The surface this binder covers is a mostly helical patch on a Cdc6 C-terminal domain-containing protein from Halobacteria, where leucines and phenylalanines lie among polar and charged side chains. The binder is a nanobody that meets it with all three CDR loops and part of its framework.

Target sequence: MQDELESLPTQSQLTLFSLLQLEAEGKTPCKRSDIYERYQLVANLIDTDIVSNRTIHDRISQLRLKGFIKHDERNDGIHGGSYYLYSLDIRQEIVENALQQSNARVSDLFEA

Starting nanobody: QVQLVESGGGLVQAGGSLRLSCAASGSISNIYWMGWYRQAPGKQRELVAAIYDDGSTVYADSVKGRFTISRDNAKNTVYLQMNSLKPGDTAVYYCNLVDFAGGRLHFYWGQGTQVTVSS

Co-folded model of the target and the binder:
């Protein structure tokens, strides 16, 4: 589990870090758009490229398949469709330790 | 616990200048970043400029050479000098402060100040 987290591409690590921050703030379960908004803020803080919403959507899907995040389906009744809310599916400490050790840019945020 | 008060917005003609200010007050432990985002109607919020705790700066490509960010550390105040303004700079400008304590990022936002650039 921790080795797989440490080997994630940087943008997937930032996506997971963003959900971690939202969960620590008590803001999960949350929409995919909330994760992308936080991802953009985090990417700005460490001065890295911001990839498209579509790319982050794919990263979230991959993270879910790997068991790092989970989703719950919601419905908006007769007129609305379904949508998903997201939260971590592993312990916060495991994510923190793996990201702190594997990504120098992210680890700088933990040392501040 | 942290309050941000923006000032300096308004209406200006294209080619003109404005200077935005943002003063931070409250329980501030370890400022990592102060900066400005902007949001035009129907668009996503975007970074404009920011200054890190070590004094280094970042700018959006669209404002480089026209905007300058600076900080008065004694007053916990950040300034954005906006020159050669274009109609495309029209947006609500939000001050942002990121405090970093105990392994957690704390994002603070001002209420926003309107900048309108007429052609």
């Amino acid at each position: 589990m921790q080795d797989e987290l440490e080997s994630l591409p940087t943008q997937s690590q930032l996506t997971l870090f963003s959900l971690l921050q939202l969960e620590a703030e008590g803001k999960t379960p949350c929409k995919r758009s909330d994760i992308y908004e936080r991802y953009q803020l985090v990417a700005n803080l460490i001065d890295t490229d911001i990839v498209s919403n579509r790319t982050i959507h794919d990263r979230i899907s991959q993270l879910r398949l790997k068991g790092f995040i989970k989703h719950d389906e919601r419905n908006d009744g007769i007129h609305g469709g379904s949508y998903y809310l997201y939260s971590l599916d592993i312990r916060q400490e495991i994510v923190e330790n793996a990201l702190q050790q594997s990504n120098a840019r992210v680890s700088d945020l933990f040392e501040a | 616990q942290v309050q941000l008060v923006e000032s300096g917005g308004g209406l200006v003609q294209a080619g003109g200048s404005l200077r935005l200010s943002c003063a931070a007050s409250g329980s501030i432990s370890n400022i990592y970043w102060m900066g400005w985002y902007r949001q035009a109607p129907g668009k996503q919020r975007e970074l404009v400029a920011a200054i890190y705790d070590d004094g280094s700066t970042v700018y959006a490509d669209s404002v480089k050479g026209r905007f300058t960010i600076s900080r008065d550390n004694a007053k916990n105040t950040v300034y954005l000098q906006m020159n050669s303004l274009k109609p495309g700079d029209t947006a609500v400008y939000y001050c942002n402060l990121v405090d970093f304590a105990g392994g957690r990022l704390h994002f603070y936002w001002g209420q926003g100040t309107q900048v309108t650039v007429s052609s």

Every structure and every effect on binding here is computed, not measured. Numbering runs sequentially along each chain, without an antibody scheme. Each candidate is made from the parent sequence, meaning the best design so far, and every replacement is in the binder.

True or false: Phe100Ser with Leu105Asn, both in CDR3, strengthens predicted binding.

Result: False; predicted binding gets far weaker. In the parent sequence, Phe100 rests on target Leu109 and Phe110, and Leu105 on target Phe17 and Leu109. The candidate cannot be placed reliably on the target. Small polar side chains probably cover this greasy patch poorly, though neither replacement can be blamed alone.

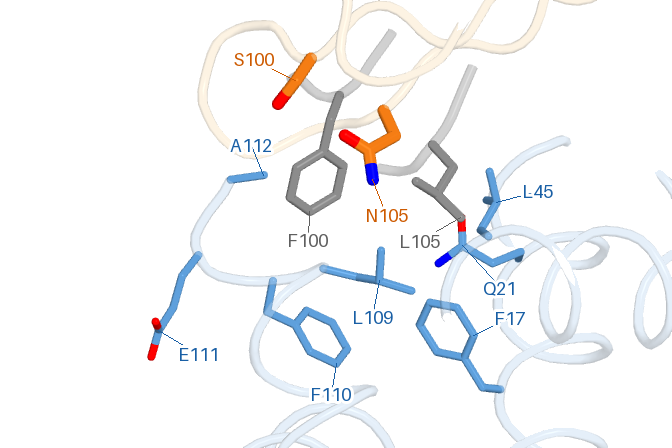
Phe100Ser and Leu105Asn overlaid on the earlier pose near target Phe17, Leu109 and Phe110, with old side chains gray, new ones orange and target residues blue. Here and below, any dashes link polar atoms that lie close in one sampled model; the text goes by what most predictions agree on, which may be fewer bonds.

Does Phe107Tyr, in CDR3, weaken or strengthen the binder's modelled grip?

Result: It weakens the modelled grip greatly. Phe107 lies against target Arg38, Leu41 and Leu45, and with tyrosine no dependable pose emerges. The only addition is a hydroxyl, which may find neither room nor a hydrogen-bond partner there.

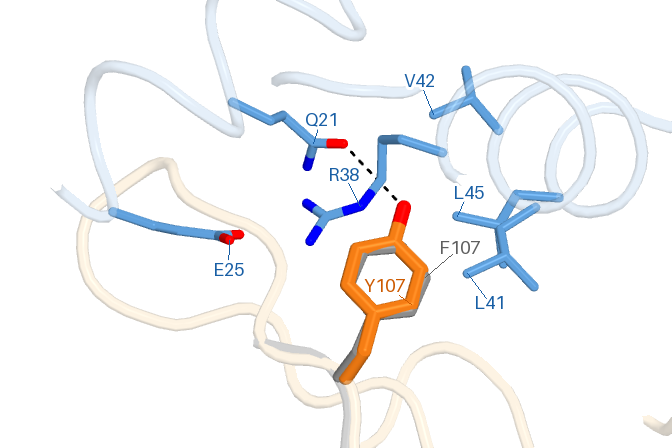
Phe107Tyr beside target Arg38, Leu41 and Leu45.

Does a candidate carrying Phe100Leu at least match the parent sequence in predicted binding?

Result: Yes, and it is predicted to surpass it. Phe100 touches target Leu109 and Phe110, whereas leucine keeps only Leu109. The position stays hydrophobic, but the contacts do not explain the gain. Phe100Leu is carried forward.

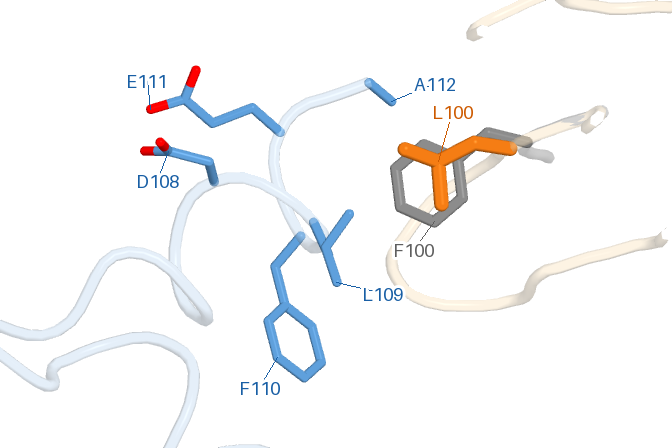
Phe100Leu beside target Leu109 and Phe110.

Is Tyr52Phe in CDR2, together with Leu100Phe, positive, negative or null for predicted affinity?

Result: Negative, most likely, and by a large computed margin. Tyr52 leans on target Leu45 and hydrogen-bonds to its backbone, a bond that a phenylalanine side chain cannot make. The candidate has no trustworthy pose. The missing hydroxyl is a plausible cause, but Leu100Phe also undoes the previous gain.

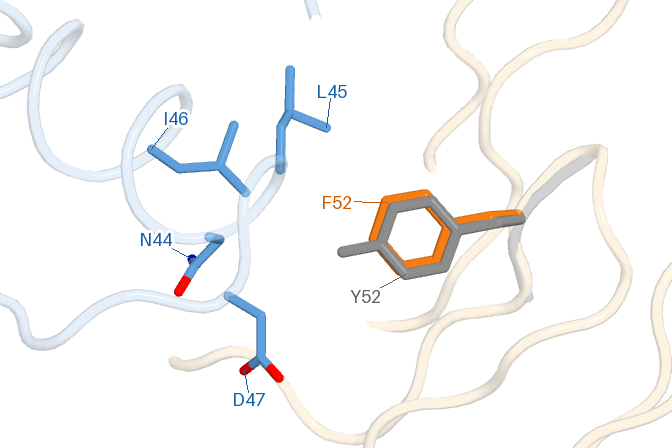
Tyr52Phe overlaid on the earlier pose near target Asn44 and Leu45.

If Tyr52Arg and Leu105Ala were made, would predicted binding suffer?

Result: Yes, it is predicted to suffer badly. Arginine removes the ring and hydroxyl that meet target Leu45, while alanine cuts short a leucine that touches target Phe17, Gln21 and Leu45. No convincing complex forms, and either loss could be responsible.

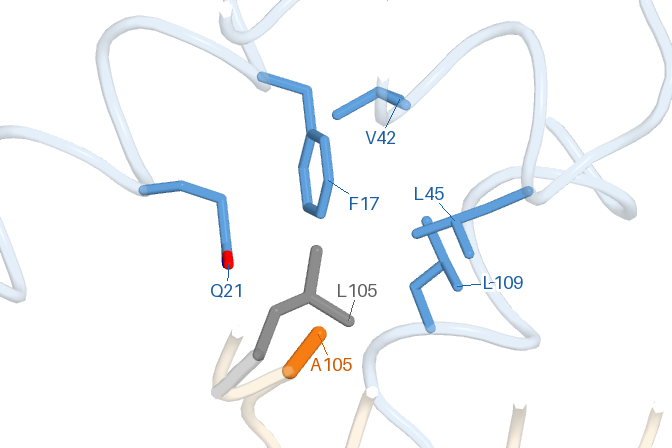
Leu105Ala beside target Phe17, Gln21 and Leu45.

With Tyr52Ser and Val58Ile, both in CDR2, would you expect a stronger or weaker binder?

Result: Much weaker, by prediction. Val58 only grazes target Asp47, whereas Tyr52 both covers target Leu45 and bonds to its backbone. Serine is probably too short for that job, but the pose is uncertain and the two replacements are not separated.

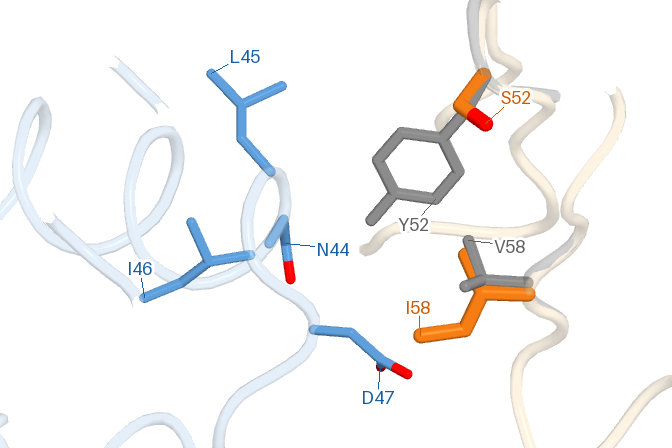
Tyr52Ser and Val58Ile overlaid on the earlier pose near target Leu45 and Asp47.

True or false: Arg104Asn, in CDR3, strengthens predicted binding.

Result: False; predicted binding gets weaker. Arg104 lies against target Ala24 and forms a salt bridge with target Glu96. The shorter, neutral asparagine merely brushes target Gln21 and Ala24, which suggests that it lacks the reach to engage this polar edge.

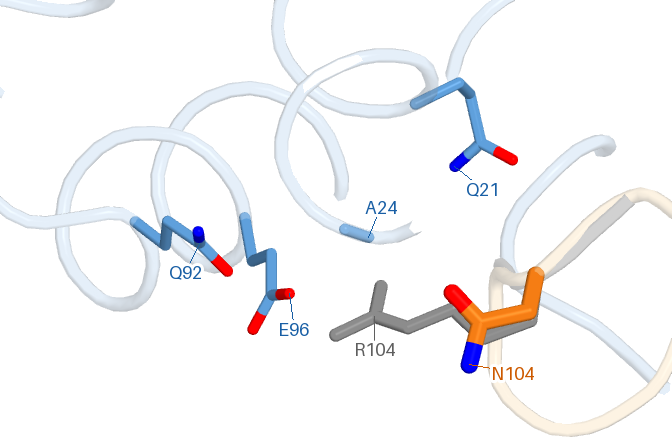
Arg104Asn beside target Gln21, Ala24 and Glu96.

Does Tyr52Leu weaken or strengthen the modelled grip?

Result: It weakens the modelled grip sharply. The candidate finds no settled position, and this time the replacement stands alone. Leucine is hydrophobic but has neither a flat ring for target Leu45 nor a hydroxyl for its backbone, so greasiness alone appears insufficient.

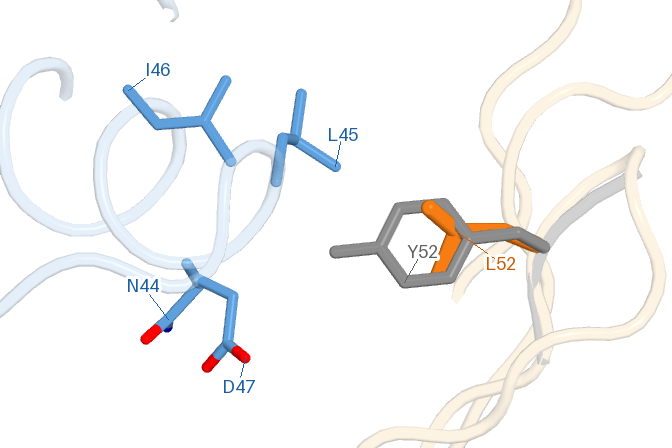
Tyr52Leu overlaid on the earlier pose near target Asn44 and Leu45.

Does a candidate with Tyr32Lys in CDR1 and His106Trp in CDR3 at least match the parent sequence in predicted binding?

Result: Yes, and the prediction puts it ahead. Tyr32 touches target Leu45 and Leu109; lysine keeps the Leu109 contact and hydrogen-bonds to the backbone of target Glu111. Its hydrocarbon stem and charged tip may suit this boundary between greasy and polar surface. Position 106 makes no lasting target contact before or after.

Nearby, binder Leu100 shifts from target Leu109 to Phe110, and binder Leu105 gains target Phe110 while losing its packing and hydrogen bond with Gln21. The credit cannot be divided, and both replacements are carried forward.

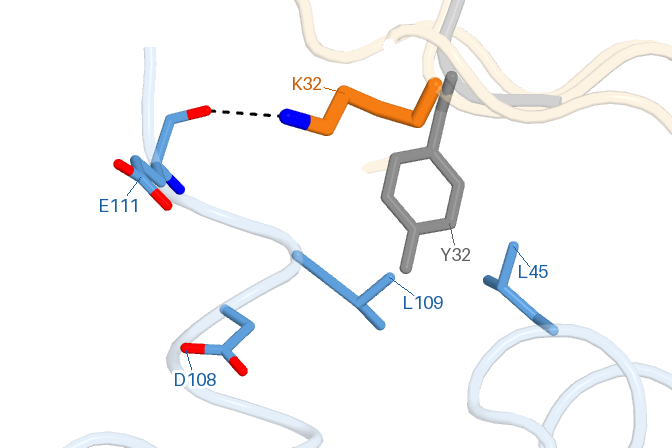
Tyr32Lys beside target Leu45, Leu109 and Glu111.

Is Val58Lys with Leu100Phe positive, negative or null for predicted affinity?

Result: Positive for predicted affinity, most likely. Where valine hardly reaches target Asp47, Lys58 forms a salt bridge with it. Phe100 keeps leucine's contact with target Phe110 and extends to Glu111 and Ala112. Binder Asn30 and Lys32 also meet target Ala112, and the backbone of binder Leu105 regains its bond to target Gln21.

In exchange, Lys32 leaves target Leu109 and Glu111, and binder Tyr52 bonds to the backbone of target Asn44 in place of Leu45. The new charge pair is an appealing explanation, since leucine earlier outdid phenylalanine, but it is not tested alone. Both replacements enter the parent sequence.

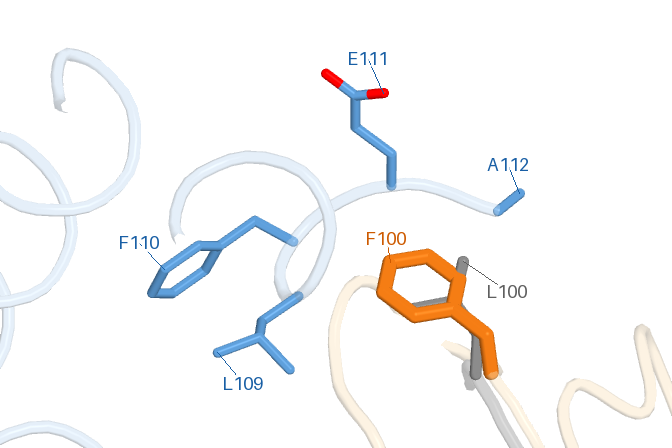
Leu100Phe beside target Phe110, Glu111 and Ala112.

If Trp33Arg were made in CDR1, would predicted binding suffer?

Result: Yes, predicted binding would suffer severely. Trp33 spreads over target Asn44 and Leu45, and the arginine candidate has no reliable pose. A flexible, charged side chain is probably a poor substitute for a broad ring over a leucine.

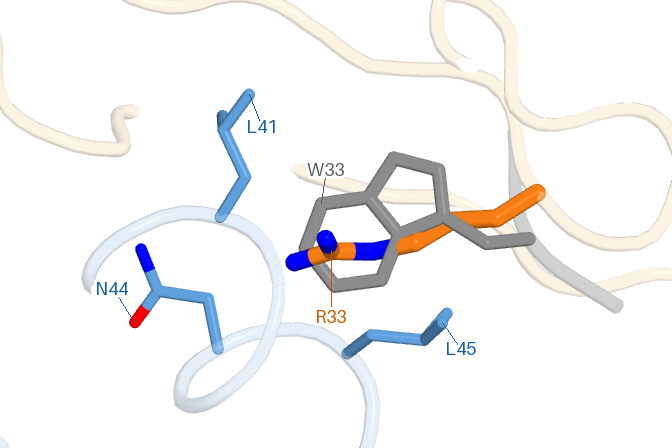
Trp33Arg beside target Leu41, Asn44 and Leu45.

With Val98Ala and Arg104His, both in CDR3, would you expect a stronger or weaker binder?

Result: Neither; predicted binding is comparable. Alanine retains little of valine's contact with target Leu45. Arg104 by now only skims target Gln21, Ala24 and Glu25, whereas histidine settles against Gln21 and Glu25 and hydrogen-bonds to the latter. Binder Trp106 gains target Glu25 and binder Phe107 gains target Val42, but binder Leu105 loses target Phe17. Gains and losses may cancel, and the parent sequence stays.

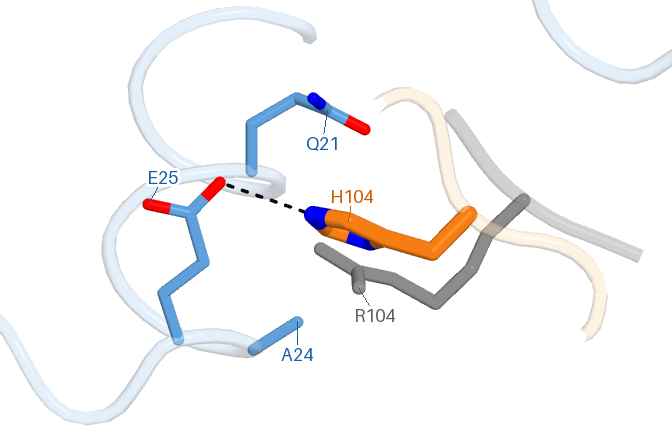
Arg104His beside target Gln21, Ala24 and Glu25.

True or false: Leu105Val strengthens predicted binding.

Result: False; binding is predicted to weaken. Leu105 touches target Phe17 and Leu109, and its backbone bonds to target Gln21. Valine meets target Leu109 and Phe110 but gives up Phe17 and the bond, perhaps because it is a carbon shorter. Binder Asn30 and Lys32 gain bonds to the backbone of target Glu111, while Lys32 and Phe100 lose target Ala112.

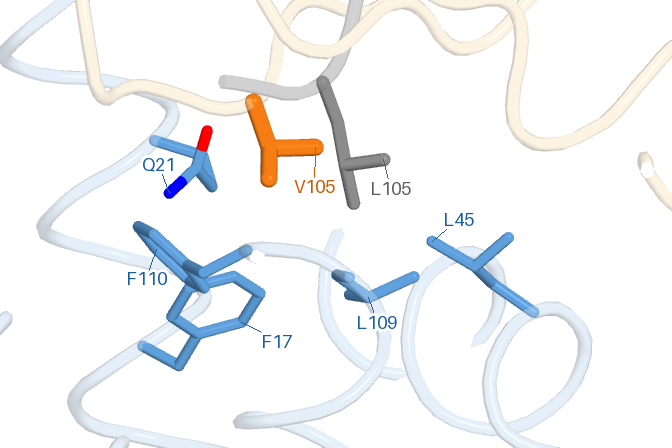
Leu105Val beside target Phe17, Gln21, Leu109 and Phe110.

Does Tyr52Leu with Lys58Ser weaken or strengthen the modelled grip?

Result: The modelled grip is far weaker. Leu52 loses the bond to the backbone of target Asn44 and scarcely reaches Leu45. Ser58 gives up the salt bridge with target Asp47, and binder Asn30 slips off target Ala112. Tyr52Leu was already very damaging alone, so the cost of losing the salt bridge remains unknown.

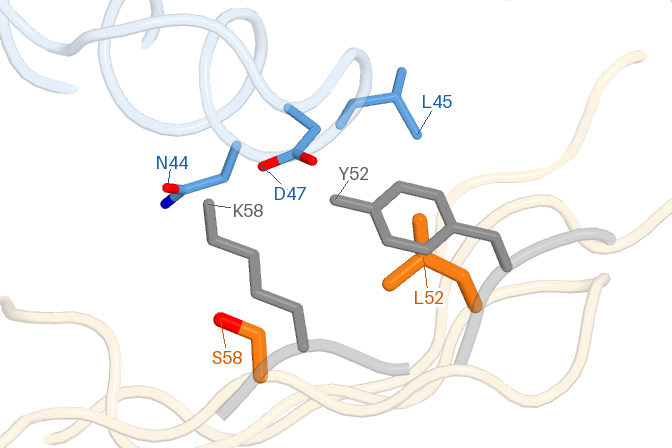
Tyr52Leu and Lys58Ser beside target Asn44, Leu45 and Asp47.

Does a candidate with Tyr52Phe and Phe100Tyr at least match the parent sequence in predicted binding?

Result: No, it is predicted to fall far short. Phe52 still covers target Leu45 but cannot bond to the Asn44 backbone. Tyr100 keeps phenylalanine's contacts and adds a bond to the backbone of target Phe110, while binder Lys32 trades packing against target Ala112 for a bond to the Glu111 backbone. Suspicion falls on the hydroxyl lost at position 52, though Tyr100 may contribute.

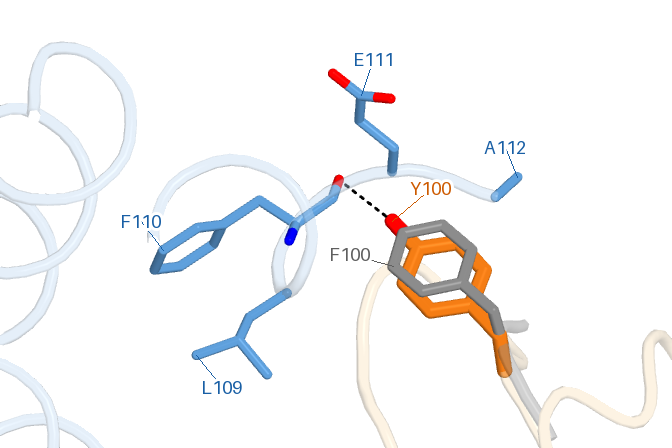
Phe100Tyr beside target Phe110, Glu111 and Ala112.

Is Asn30Ser, in CDR1, positive, negative or null for predicted affinity?

Result: Null, most likely, with predicted affinity about the same. Asn30 rests against target Ala112, which serine only just reaches. This contact at the tip of the target chain seems to matter little. The replacement is not kept.

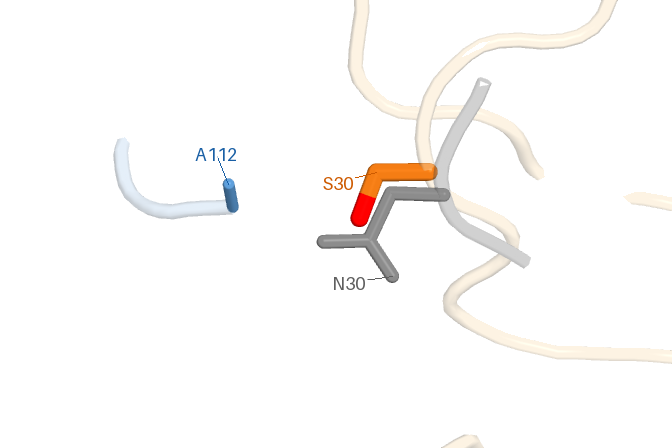
Asn30Ser beside target Ala112.

If Val98Ala were made alone, would predicted binding suffer?

Result: No, it is expected to hold steady. Alanine still meets target Leu45, and binder Phe107 gains contact with target Val42 and Leu45, possibly making up for the smaller side chain. The parent sequence keeps valine.

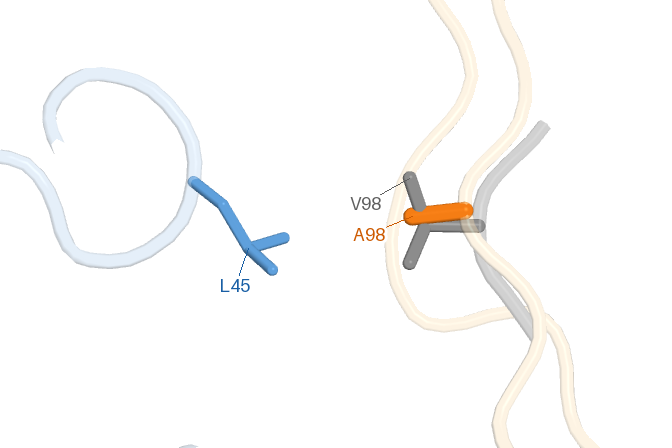
Val98Ala beside target Leu45.

With Asn30Ser and Phe107Thr, would you expect a stronger or weaker binder?

Result: Far weaker, as modelled. Phe107 sits against target Arg38 and Leu41, and the candidate cannot be positioned with confidence. Because Asn30Ser alone is neutral, Phe107Thr is the likely cause: small, polar threonine presumably cannot fill the ring's space.

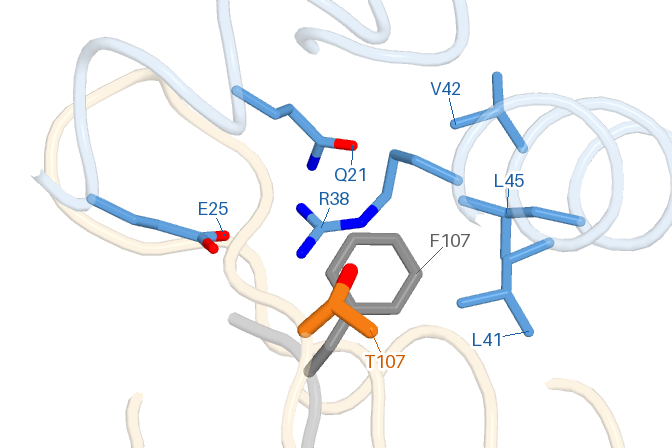
Phe107Thr beside target Arg38, Leu41 and Val42.

The best design overall is the one produced by Val58Lys with Leu100Phe, and it is predicted to bind far better than the start, with a confidently modelled interface. It differs from the start by Tyr32Lys, Val58Lys and His106Trp, position 100 having returned to phenylalanine.

Final sequence: QVQLVESGGGLVQAGGSLRLSCAASGSISNIKWMGWYRQAPGKQRELVAAIYDDGSTKYADSVKGRFTISRDNAKNTVYLQMNSLKPGDTAVYYCNLVDFAGGRLWFYWGQGTQVTVSS

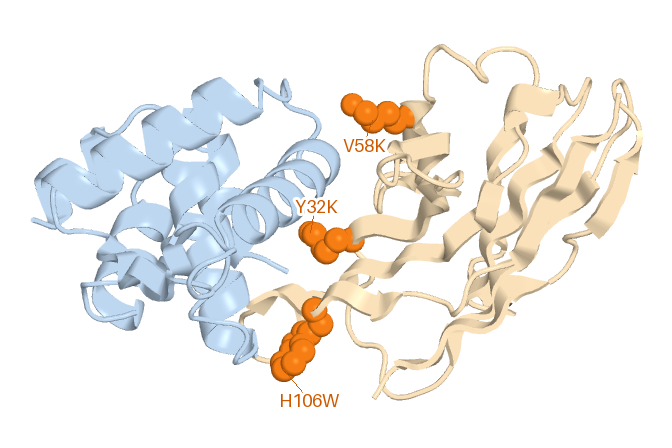
The whole final complex, with the target pale blue, the binder pale orange, and Tyr32Lys, Val58Lys and His106Trp as orange spheres.

The predictions favor a binder that covers the target helix bearing Leu41, Asn44 and Leu45 with aromatic side chains: tryptophan at binder position 33, phenylalanine at 107, and tyrosine at 52, whose hydroxyl can reach the target backbone. Framework Tyr37, Leu47 and Trp109 also touch this helix but are untested. Over target Phe17, Leu109 and Phe110, the predictions favor leucine at binder position 105 and a hydrophobic residue at 100, either leucine or phenylalanine.

At the rim, they favor designs with Lys32 near the target's chain end and Lys58 beside target Asp47, although neither lysine, nor Trp106, is shown to help on its own. Binder positions 30 and 98 tolerate serine and alanine respectively, and 104 accepts histidine alongside Val98Ala. The changes to avoid, by these predictions, are replacing Tyr52, putting arginine at 33 or asparagine at 104, shortening Leu105, and bringing a hydroxyl to 107.